Minibinder variants against an Actinoplanes S-adenosyl methyltransferase

The binder covered a surface of the Actinoplanes S-adenosyl methyltransferase built mostly from loops, where nonpolar side chains lie beside glycine-rich stretches of backbone. All structures and outcomes described here were predicted by computation, and none was measured.

Target sequence: MTELPARENRAFLQRAVRFLAEEARVDQFLDIGAGLPTAGNTHEIAQRRVPYARVVYVDNDPKVGVHARRLLTGTATYIEEDLRNPGAILDHPLLKETLDLNRPVGLILIAVLHLLPDHARAREIVRELLAALPSGSYLAATNITLDHGVPGEPTTVPGGGRARSRAEFAEFFTGLGLIGPGIVPVSEWLPEVPAHQRPAPEQVAVYGAVGRKP

Starting binder sequence, 93 residues: MKEYKKYEKVLKEILKDLKKAGASKELIELAKFVLKQIKNVPGYSKKFEKKAIKEHQKRAKKAKKADSSHETLSIILLLGVILILILRKASQQ

In the starting design, binder helix 4 made most of the contacts. Its H70 and S74 formed hydrogen bonds to the target, while its L77, V81 and L85 covered a nonpolar patch that included target I144, L146 and V157. Binder helix 3 lay against target P158 and G159, and D17 in helix 1 formed a salt bridge with target R7.

Trial 1. The paired helix 4 mutations H70→N and R88→K ranked higher than the starting design. Binder N70 stayed against target L115 but gave up the histidine's contact and hydrogen bond with target N60. Binder K88 touched target V150, as the arginine had, and added a salt bridge to target E153. The new charge pair may have helped, but the effects of the two mutations could not be separated. Both were carried forward in the running best.

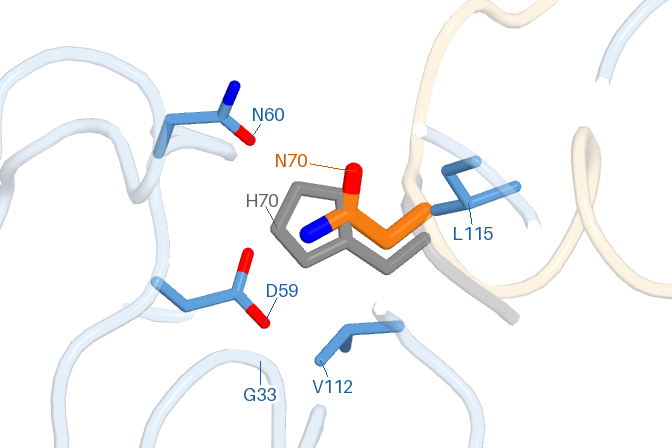
H70→N near target D59, N60 and L115, with the old side chain in gray, the new one in orange and target residues in blue. The close-ups each come from a single predicted structure, whose polar contacts are dashed; the description keeps to bonds found in a majority of the models.

Trial 2. I84→Y, in helix 4, was predicted to weaken binding. The isoleucine had rested against target V157 and P158, whereas the tyrosine met target L146 and hydrogen-bonded to E153. Binder Q57 also lost contact with P158. The added polar bond apparently did not make up for reduced coverage of the proline, and I84 was retained.

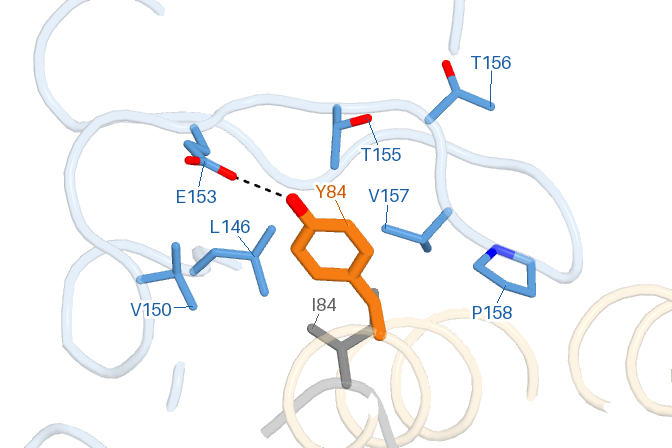
I84→Y with target L146, E153, V157 and P158.

Trial 3. S91→A, near the end of helix 4, left the ranking about the same. Neither side chain had a lasting contact with the target, which probably explains why the hydroxyl was dispensable. Binder K64 gained contact with target G159 without evident benefit, and the running best was unchanged.

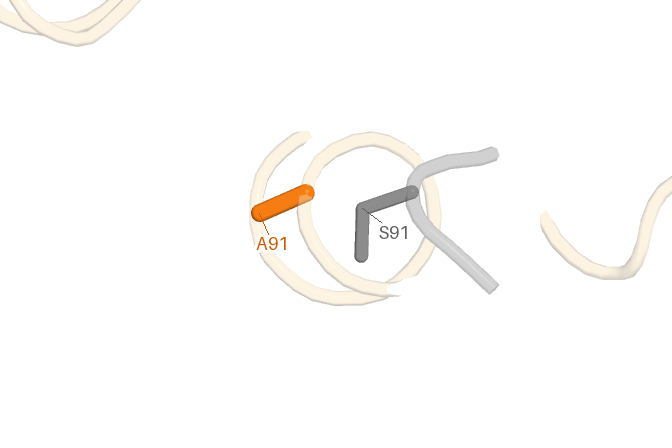
S91→A, with no target residue near enough to be drawn.

Trial 4. K89→T, also in helix 4, made no clear difference to predicted binding. The lysine had donated a hydrogen bond to the backbone of target G149, while the threonine made no persistent contact. A bond from a flexible lysine, competing with water, may have been worth little. The mutation was not kept.

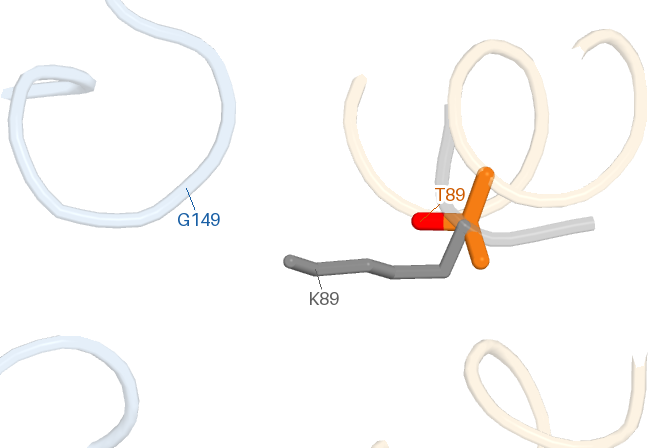
K89→T beside target G149.

Trial 5. With K6→P in helix 1, the design ranked about level with the running best. A salt bridge to target E202 gave way to contact with target Q203. Elsewhere, binder I84 lost contact with target V157, and binder K89 lost its bond to target G149. These losses were not reflected in the ranking, and K6 remained.

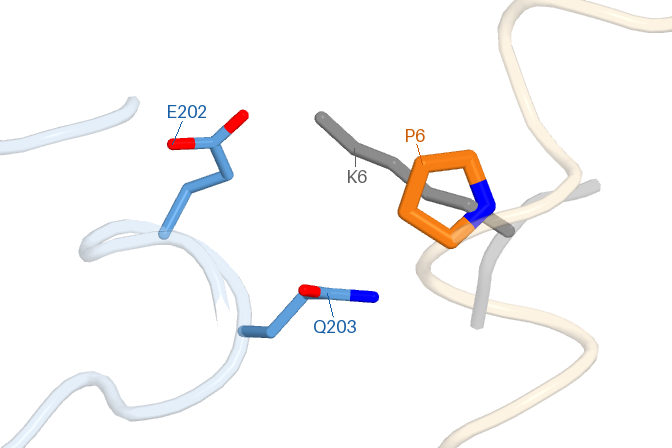
K6→P with target E202 and Q203.

Trial 6. The modelled interaction got weaker with V81→F, in the middle of helix 4. The phenylalanine preserved the valine's contacts with target I144, L146 and V157 and extended to R162 and A163. However, binder H56, I76 and L85 lost contact with target P158, G159 and L146, respectively. The ring may have been too bulky to let its neighbours sit close, and it was not adopted.

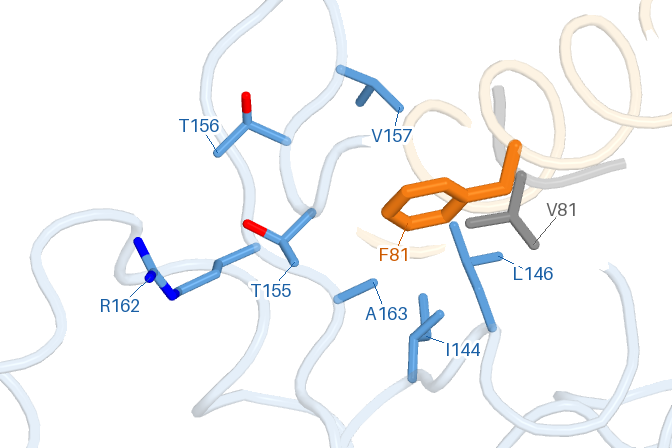
V81→F among target I144, L146, V157, R162 and A163.

Trial 7. I84→V was predicted to bind about as well as the running best, which stayed in place. The valine maintained contact with target V157 and P158 and added L146, while binder L85 parted from target V150 and binder K89 from target G149. Taken with the tyrosine result, this suggested that position 84 suits a branched aliphatic side chain that stays against P158.

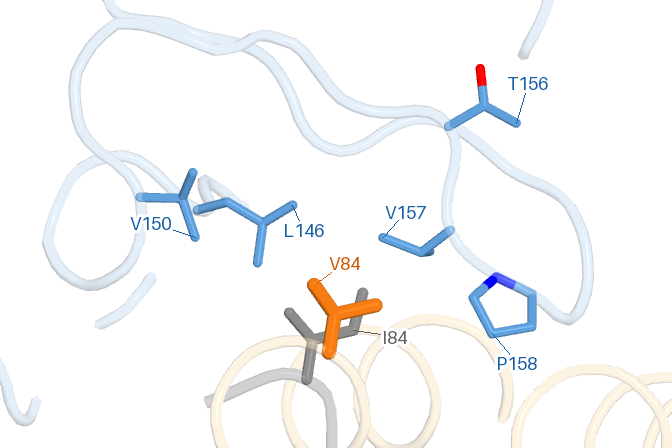
I84→V with target L146, V157 and P158.

Trial 8. V81→L ranked lower and was set aside. The leucine still touched target L146 and V157 but exchanged I144 for A163. Binder S74 lost its hydrogen bond to the backbone of target A111, and binder L85 and K89 both lost contact with target G149. Both larger replacements had disturbed other contacts, suggesting that the space here fits valine closely.

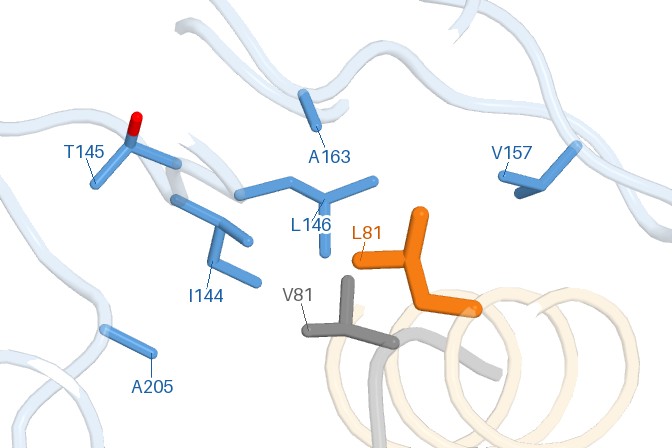
V81→L among target I144, L146, V157 and A163.

Trial 9. Y7→N, in helix 1, had little effect on the modelled interaction and was not carried forward. Neither residue engaged the target consistently. Binder D17 gained a hydrogen bond to the backbone of target E3 as binder K89 lost its bond to target G149, changes that may have been minor or offsetting.

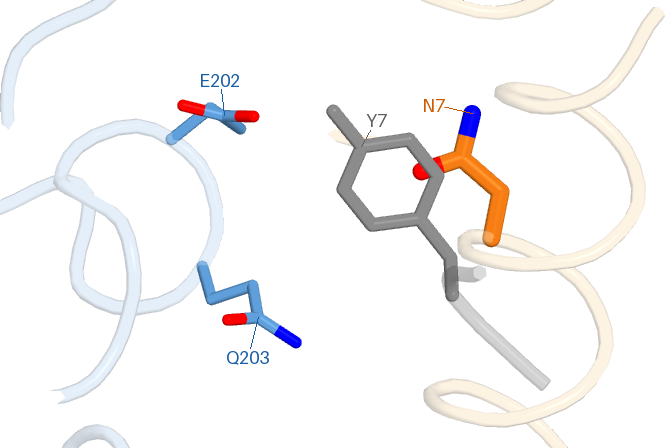
Y7→N near target E202 and Q203.

Trial 10. The ranking was essentially unchanged by I14→M in helix 1. Contact shifted from target L4 with isoleucine to target E3 with methionine. Both lie near the start of the target chain, which may be flexible enough to accommodate either side chain. The running best kept I14.

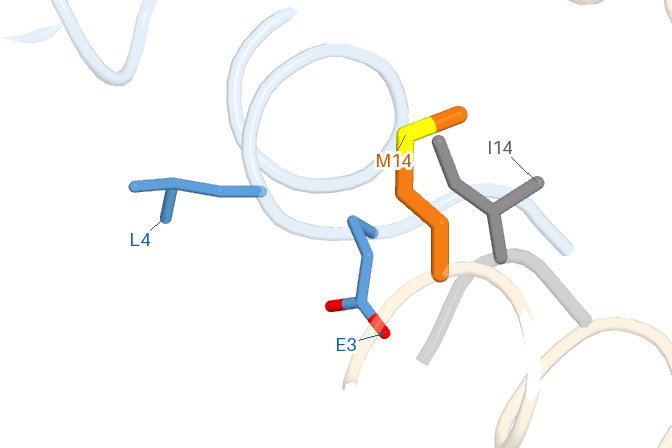
I14→M with target E3 and L4.

Trial 11. K88→Q, in helix 4, was predicted to strengthen binding. The glutamine gave up the salt bridge to target E153, remained against V150 and E153, and formed a hydrogen bond to the V150 backbone. Binder Q92 also reached V150, although binder I84 lost contact with target V157, and binder L85 with target G149 and V150. A neutral amide bonded to the backbone may suit this loop better than a mobile charge pair. Q88 entered the running best.

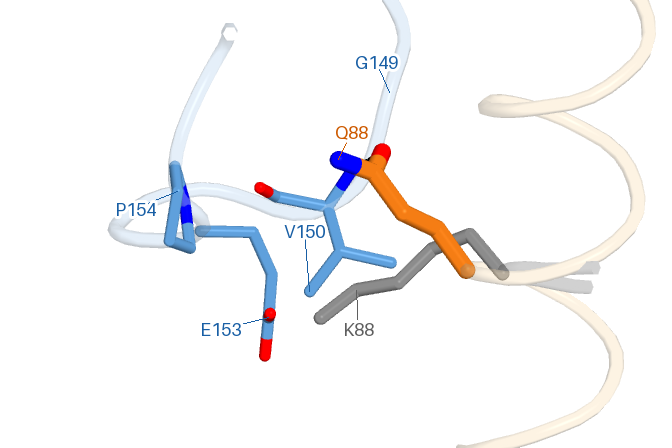
K88→Q with target G149, V150, E153 and P154.

Trial 12. The design carrying I82→F in helix 4 was expected to be a stronger binder and became the running best. The isoleucine had made no sustained contact, whereas the phenylalanine lay against target Q203 and A205. Binder Y7 also gained contact with target E202, and binder L78 with target I144. The ring probably filled space that the smaller residue had left open.

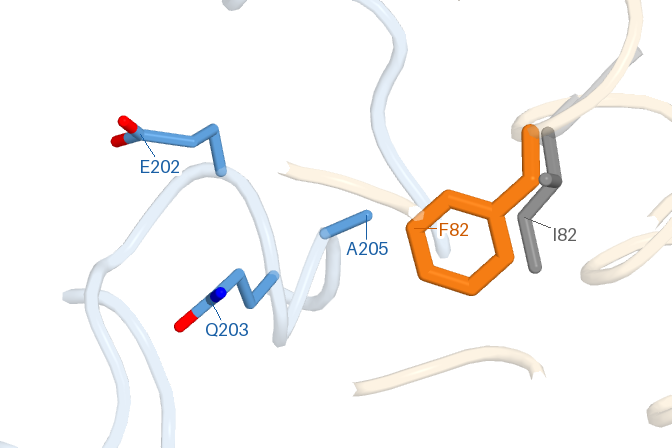
I82→F with target E202, Q203 and A205.

Trial 13. S74→N, in helix 4, was predicted to bind worse. Like the serine, the asparagine hydrogen-bonded to target H114 and the backbone of A111, but its close packing shifted from H114 to A111. Binder F82 lost contact with target A205, while binder I14 and D17 gained contacts at the target's N-terminus. The contacts did not clearly explain the result, though the larger amide may have fitted less well. S74 was retained.

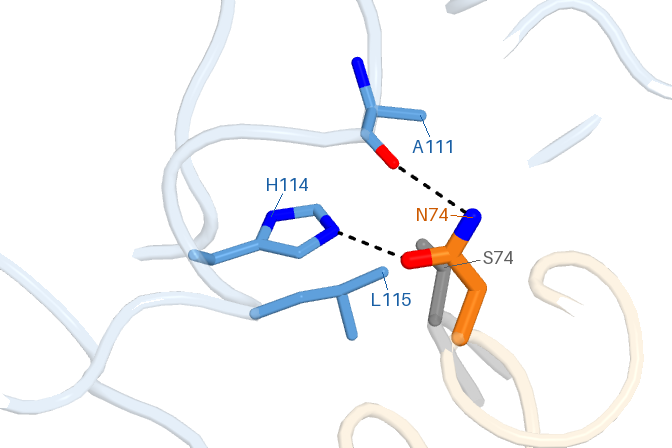
S74→N with target A111, H114 and L115.

Trial 14. I53→Q, in helix 3, ranked lower and was not kept. The isoleucine had sat against target P158, which the glutamine only grazed, and a backbone hydrogen bond between binder K6 and target Q203 disappeared. The nonpolar proline ring is probably better matched by a hydrocarbon side chain than by an amide.

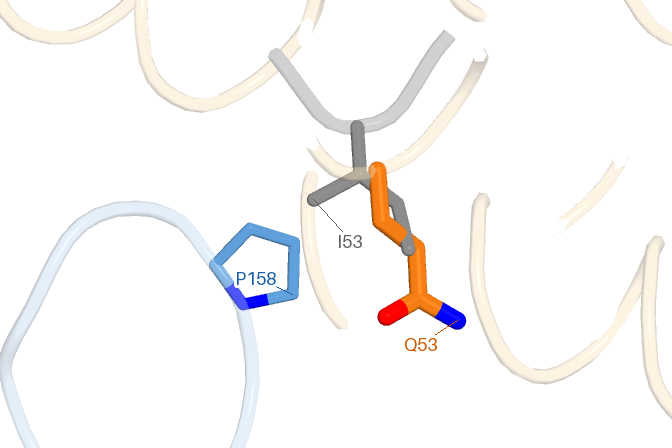
I53→Q beside target P158.

Trial 15. With S74→L, the modelled interaction got weaker, and the running best stood. Leucine has no side-chain donor or acceptor, so the hydrogen bonds to target A111 and H114 were lost, and it touched target A6 and N9 instead. Binder N70 left target L115 and bonded to the G33 backbone, binder L77 gained target G159, and binder V81 lost target V157. Together with the asparagine result, this suggested that position 74 needs both small size and hydrogen bonding.

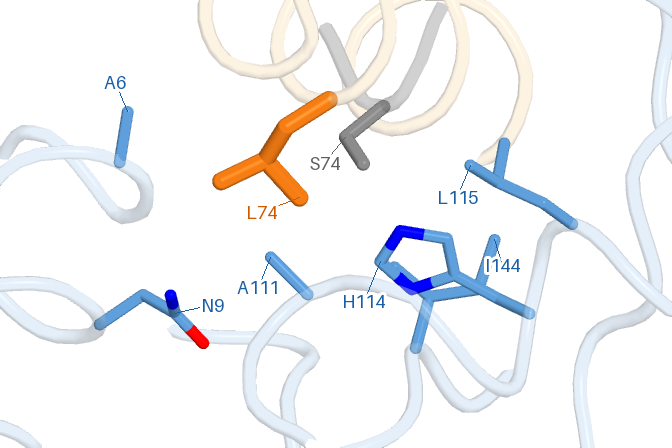
S74→L with target A6, N9, A111 and H114.

The best design overall came from trial 12 and ranked far higher than the start. It carried H70→N, I82→F and R88→Q, the last by way of lysine. Its interface was predicted with confidence and included a hydrogen bond from binder N70 to target D59.

Final binder sequence: MKEYKKYEKVLKEILKDLKKAGASKELIELAKFVLKQIKNVPGYSKKFEKKAIKEHQKRAKKAKKADSSNETLSIILLLGVFLILILQKASQQ

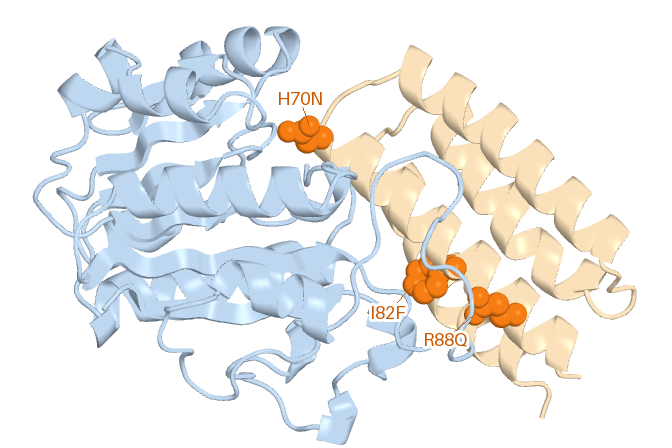
The whole final complex, with the target in pale blue, the binder in pale orange and the side chains that differ from the start as orange spheres.

The predictions favored an interface carried by binder helix 4, with nonpolar L77, L78, V81, I84 and L85 covering target I144, L146, V157 and P158, and a nonpolar residue at binder position 53 also meeting P158. Among the residues tried, they favored serine at binder position 74 for bonding to target A111 and H114, compact valine at 81, and isoleucine or valine at 84. They also favored an aromatic ring at binder position 82, reaching target Q203 and A205, and glutamine at 88, bonding to the backbone of target V150. Binder N70 was compatible with this arrangement but was never tested alone, and binder positions 6, 7, 14, 89 and 91 tolerated the single replacement tried at each. The changes to avoid, according to the predictions, were larger side chains at binder positions 74 and 81, tyrosine at 84, and a polar residue such as glutamine at 53.